How do you grip a protein surface where a few greasy side chains sit among many charged ones? A binder has to cover the hydrophobic groups while offering the charges something in exchange for the water they lose. That is the problem posed by this largely helical site on an HxlR family transcriptional regulator from Actinomycetes. Every structure and every effect on binding described here is computed, not measured.

The target sequence: MFRDCKDVVGPVRVGDKWTCRILRCLRDGDRRFSELRVPLSAITPKVLTESLRAMERDGLVRRTAHPGVPPKVVYSLTDLGRRLLEFMDTICDWTVTNLPEILEARRAYDERVSV

The starting design, an 88-residue minibinder: SDEEELRRIAARFRRAADDLIRRALRRHGGRLSPSNLEELRSIDRKNKRIAQLLEDNDEPVGEDLLDEAYDGVDYRVQAVVRAAEADD

The binder's helix 2 and the loop after it lie along the target from L99 to D110, while helix 3 meets the stretch from D89 to L99 and reaches target R21 and R24. Each step modifies the current lead, meaning the best design so far, and is judged against it.

## Step 1: K46H

K46H, in helix 2, is predicted to be advantageous and becomes the current lead. The lysine only grazes target V96 and T97. Histidine rests against both, reaches P100 and hydrogen-bonds to the V96 backbone. Its compact ring probably supplies a fit that the flexible lysine lacks.

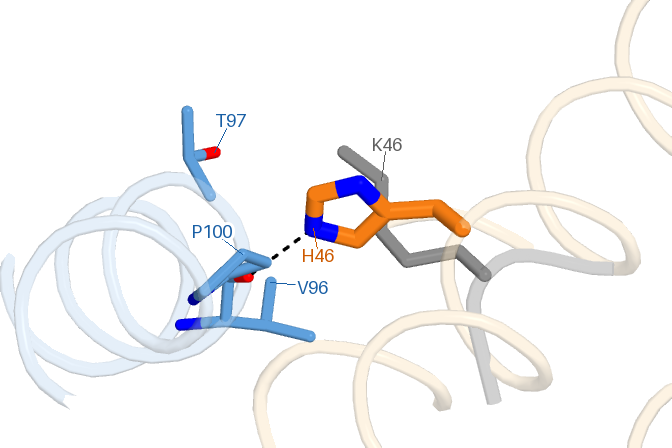
K46H, with the old side chain in gray, the new one in orange and target V96, T97 and P100 in blue. Each close-up shows one of several predicted models, with close polar atoms joined by dashes; the text goes by what most predictions agree on, which may be fewer bonds.

## Step 2: L54F

The prediction for L54F is severely damaging, so leucine stays. In helix 2 it lies against target L103, and with phenylalanine the binder can no longer be placed reliably. The aromatic ring may be too bulky for this spot.

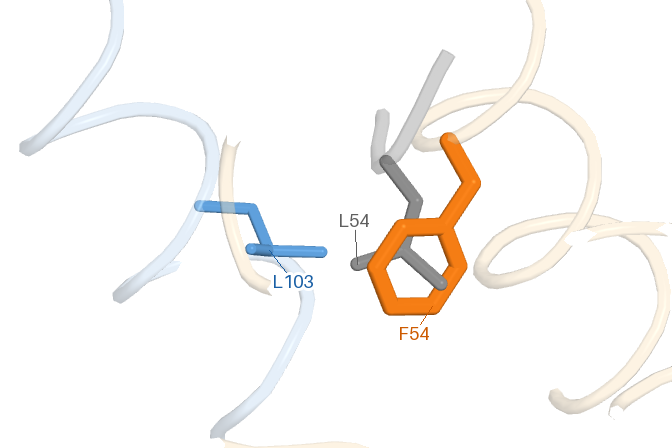
L54F beside target L103.

## Step 3: D71E

D71E, in helix 3, is predicted to be tolerated but brings no gain, and is not kept. Aspartate forms salt bridges with target R21 and R24. The longer glutamate retains the R24 bridge and the packing against R24 and C92, suggesting that the link to R21 is individually dispensable.

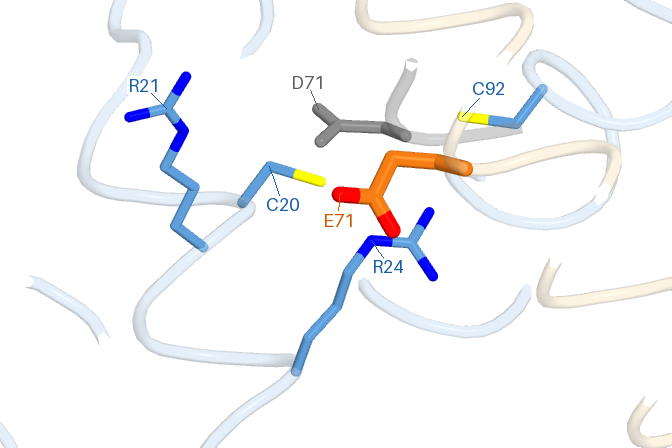
D71E among target C20, R21, R24 and C92.

## Step 4: H46V

H46V is predicted to be damaging, and histidine remains. Valine merely brushes target V96 and P100, and its side chain cannot hydrogen-bond to the V96 backbone. Binder N57 also loses its hold on target L103, which may add to the cost.

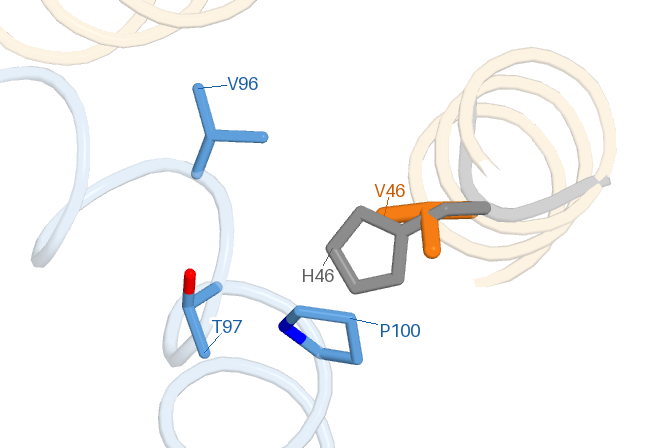
H46V with target V96, T97 and P100.

## Step 5: H46A

Trimming the same position with H46A is also expected to be damaging. Alanine makes no lasting contact with the target, and new packing between binder Y70 and target R21 apparently fails to compensate. The current lead keeps histidine, whose benefit seems to come from its own contacts rather than from the removal of lysine.

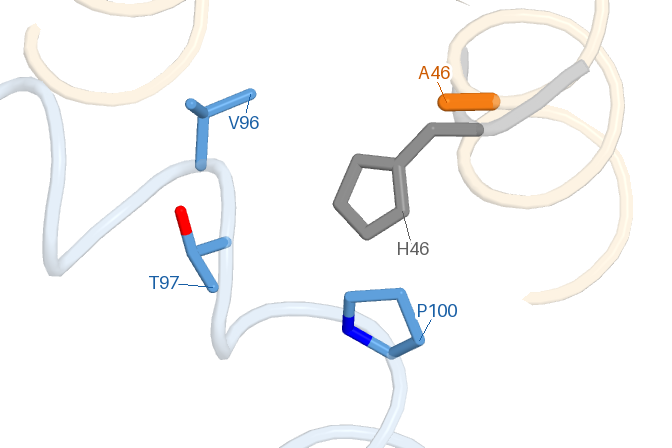
H46A near target V96, T97 and P100.

## Step 6: G72K

G72K is predicted to be severely damaging and is dropped. This helix 3 glycine sits just within reach of target C92, D93 and V96, and the lysine variant yields no dependable model of the complex. Glycine probably lets the helices approach more closely than a side chain would allow.

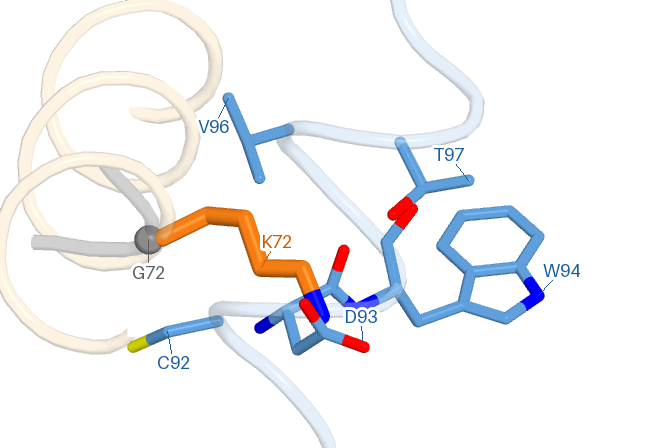
G72K laid onto the earlier design's pose, with target C92, D93, W94, V96 and T97.

## Step 7: D56T

At the end of helix 2, D56T is predicted to be tolerated, leaving the current lead unchanged. A salt bridge to target R107 becomes a hydrogen bond to the same residue, so a neutral polar partner appears to serve about as well as a charged one.

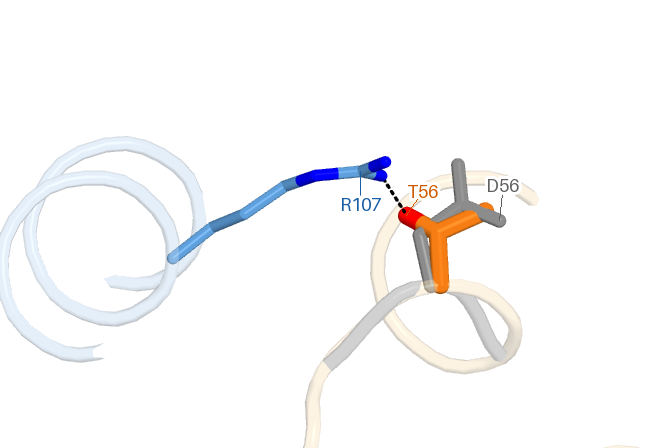
D56T facing target R107.

## Step 8: L53F/V61N/L65I

Together, L53F/V61N/L65I are predicted to be severely damaging, and none is kept. In the current lead, L53 of helix 2 nestles against target P100, L103 and E104, loop residue V61 skims L103 and R106, and L65 of helix 3 covers L99. The variant has no trustworthy bound arrangement. Disrupted hydrophobic packing is plausible, but no single change can be blamed.

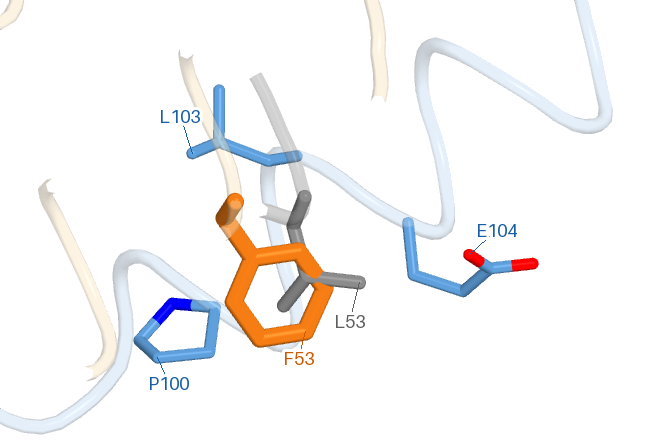
L53F with target P100, L103 and E104.

## Step 9: E68L

E68L, in helix 3, is predicted to be advantageous and is carried forward. Glutamate touches target C92 and T95 and hydrogen-bonds to the latter. Leucine gives up that bond but still leans on T95, while binder Y70 gains contact with target R21. A likely explanation is that leucine is cheaper to take out of water than a carboxylate.

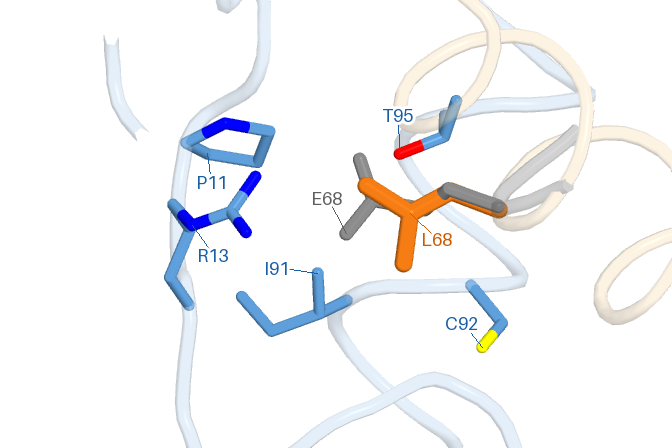
E68L amid target P11, R13, I91, C92 and T95.

## Step 10: H46R/G72A

The pair H46R/G72A is computed to be severely damaging and is discarded. It replaces the histidine bonded to the backbone of target V96 and adds a methyl group close to C92, D93 and V96. No reliable complex emerges, and either change, or both, could be responsible.

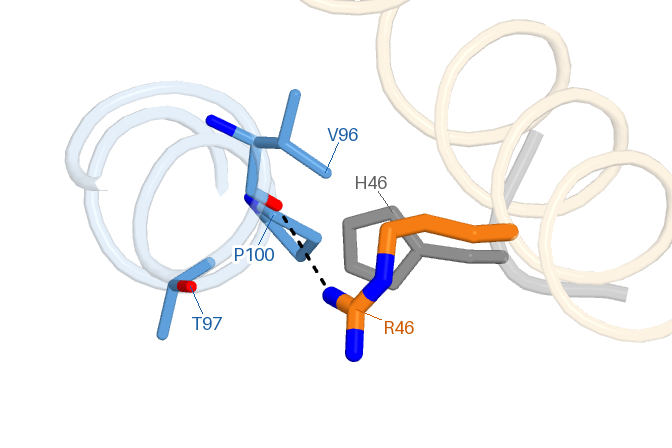
H46R beside target V96, T97 and P100.

## Step 11: Y75N

Y75N, in helix 3, is predicted to be tolerated, without displacing the current lead. Tyrosine lies against target D89 and D93, whereas asparagine hydrogen-bonds to both and to R24. The backbone of binder D71 also bonds to R24. The new polar contacts seem roughly to balance the lost ring packing.

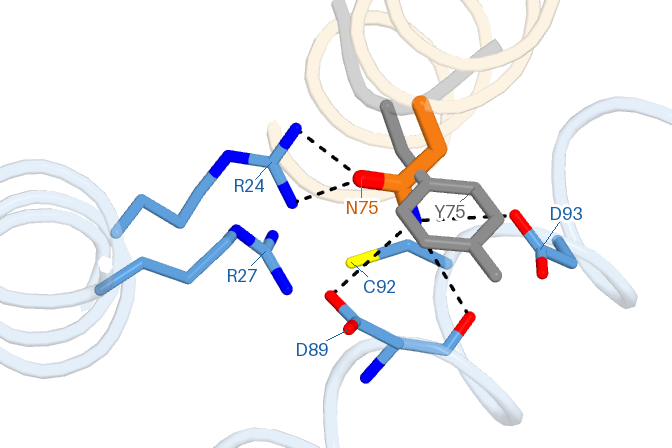
Y75N with target R24, R27, D89, C92 and D93.

## Step 12: Y75N/Q78R

The combination Y75N/Q78R is predicted to be advantageous, and both changes enter the current lead. N75 again bonds to target R24, D89 and D93. Further along helix 3, where glutamine had no stable partner, R78 forms a salt bridge with target D28 despite the nearby positive charge of R27. Binder H46 loses some packing. Since Y75N alone is neutral, the arginine probably makes the difference, at least alongside N75.

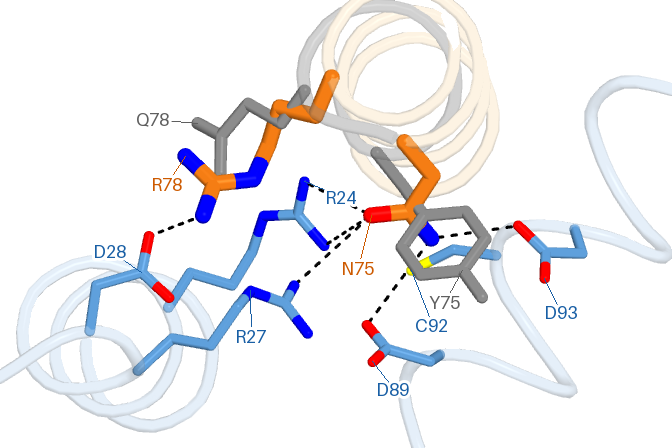
Y75N/Q78R with target R24, R27, D28, D89 and D93.

## Step 13: I50T/D67T/D71N

I50T/D67T/D71N is predicted to be damaging and is set aside. In helix 2, position 50 shifts its contact from target P100 to L99. In helix 3, T67 loses the salt bridge to target R21, and N71 hydrogen-bonds to R24 where aspartate paired with R21 and R24. Stripping negative charge from beside these arginines is a plausible cause, though the smaller, more polar T50 may contribute.

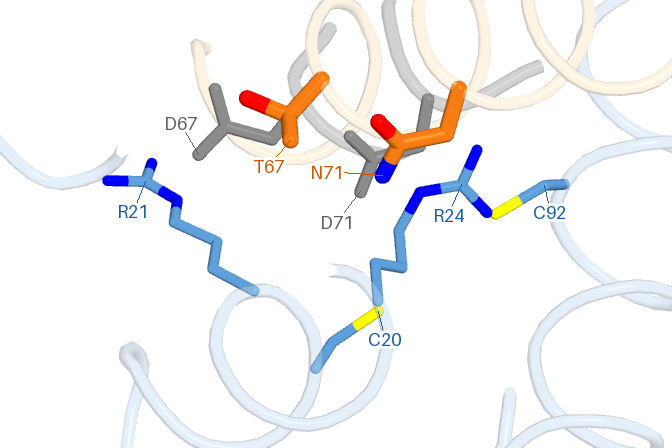
D67T/D71N near target C20, R21, R24 and C92.

## Step 14: N57Q/R78Q

N57Q/R78Q is expected to be tolerated, with no net gain, so the current lead stands. In the loop, Q57 preserves the hydrogen bond to the backbone of target L103 and also bonds to R106. Reverting position 78 removes the salt bridge to target D28, and binder D71 loses its bridge to R24. Gains around the loop may offset losses along helix 3.

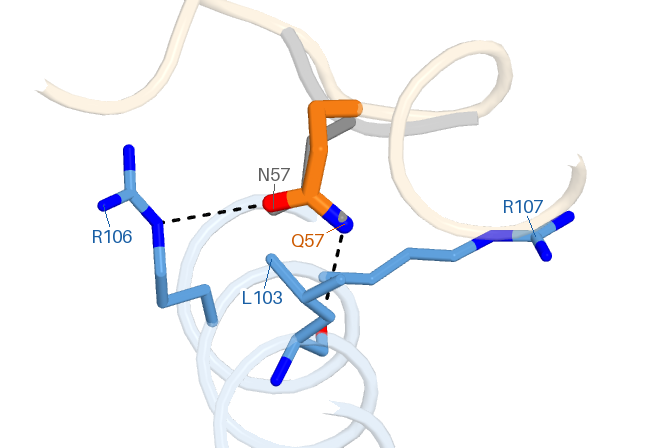
N57Q beside target L103, R106 and R107.

## Step 15: L53S/L65T/A69E

For L53S/L65T/A69E the prediction is severely damaging, and all are rejected. Small polar residues replace the leucines that cover target T95, L99, P100 and L103, while a charge replaces the helix 3 alanine close to T95, V96 and L99. The binder finds no convincing placement. Lost hydrophobic contact and crowding are both candidates, and this step cannot separate them.

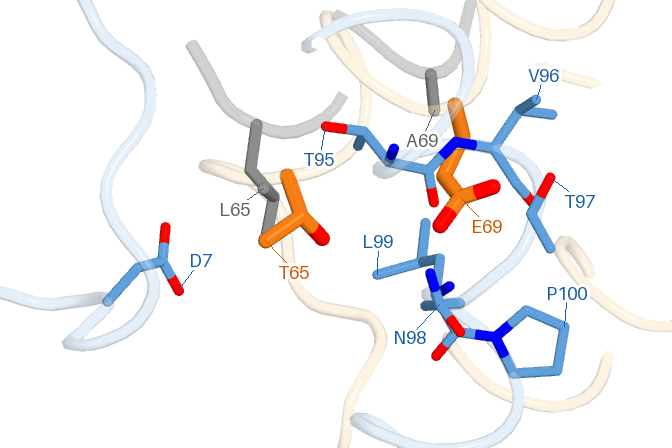
L65T/A69E laid onto the earlier design's pose, with target D7, T95, V96, L99 and P100.

## Step 16: G72E

G72E is predicted to be severely damaging, so glycine stays. Glutamate actually adds contacts, pairing with target R24 and pressing against C92, D93 and V96. However, its charge sits beside that of D93, and binder L68 loses contact with target P11 and I91. Because lysine also fares badly here, lack of room is a likelier common cause than the sign of the charge.

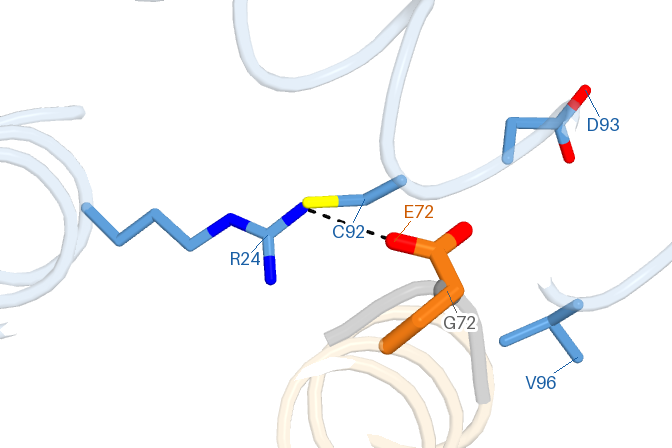
G72E among target R24, C92, D93 and V96.

## Step 17: A69D

A69D is computed to be severely damaging and goes no further. Alanine makes only glancing contact with target T95, V96 and L99, yet aspartate leaves no credible bound model. A larger, charged group probably cannot be accommodated against this mostly nonpolar patch.

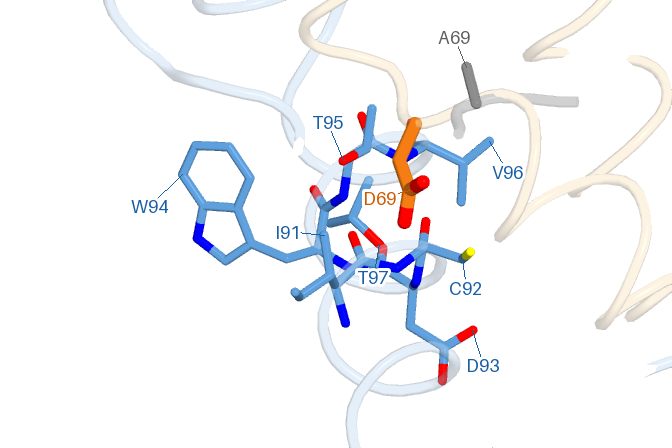
A69D laid onto the earlier design's pose, with target I91 through T97.

## Step 18: L54I/D58W/A79R

L54I/D58W/A79R is predicted to be advantageous, and all are kept. In the loop, tryptophan replaces an aspartate close to the like-charged target D110 and spreads over D110, E111 and S114. In helix 3, R79 forms a salt bridge with target D93 where alanine had no partner. I54 largely withdraws from target L103, which binder V61 now contacts. Relieved repulsion, added packing and the new charge pair could all help, but none is tested alone.

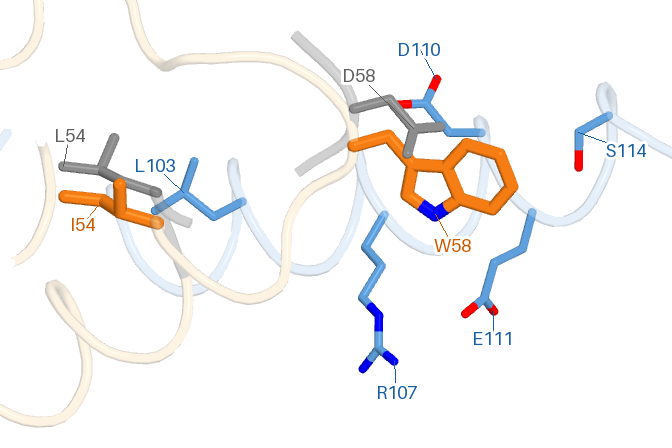
L54I/D58W with target L103, R107, D110, E111 and S114.

## The resulting design

The best design overall carries K46H/L54I/D58W/E68L/Y75N/Q78R/A79R. It is predicted to be far better than the start, and its interface is modelled with confidence.

Its sequence: SDEEELRRIAARFRRAADDLIRRALRRHGGRLSPSNLEELRSIDRHNKRIAQLIEDNWEPVGEDLLDLAYDGVDNRVRRVVRAAEADD

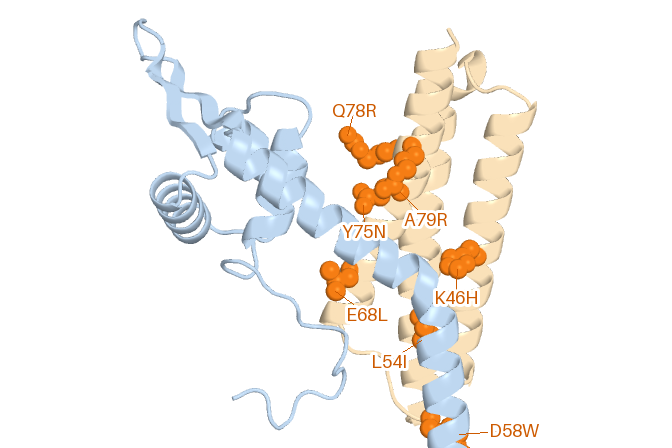
The whole final complex, with the target in pale blue, the binder in pale orange and the side chains that differ from the start as orange spheres.

## What this target wants

The predictions favor an aliphatic center, with binder I50, L53, V61, L65 and L68 covering target I91, T95, L99, P100 and L103. Beside it, histidine at 46 and an amide at 57 hydrogen-bond to the target's backbone.

Around that center, the models favor complementary charges: acidic binder residues such as D71 and D74 by the target's R21 and R24 patch, and arginines at 78 and 79 toward D28 and D93. Tryptophan at 58 suits the surface near target D110, although its support, like that for R79, comes from a combined change. Binder positions 56, 71 and 75 each accept an alternative polar side chain.

The predictions argue against phenylalanine at 54, small nonpolar residues at 46 and, above all, larger charged side chains at 69 and 72. Binder A69 and G72 hardly register as contacts, yet their smallness appears to be what lets the rest of the interface close.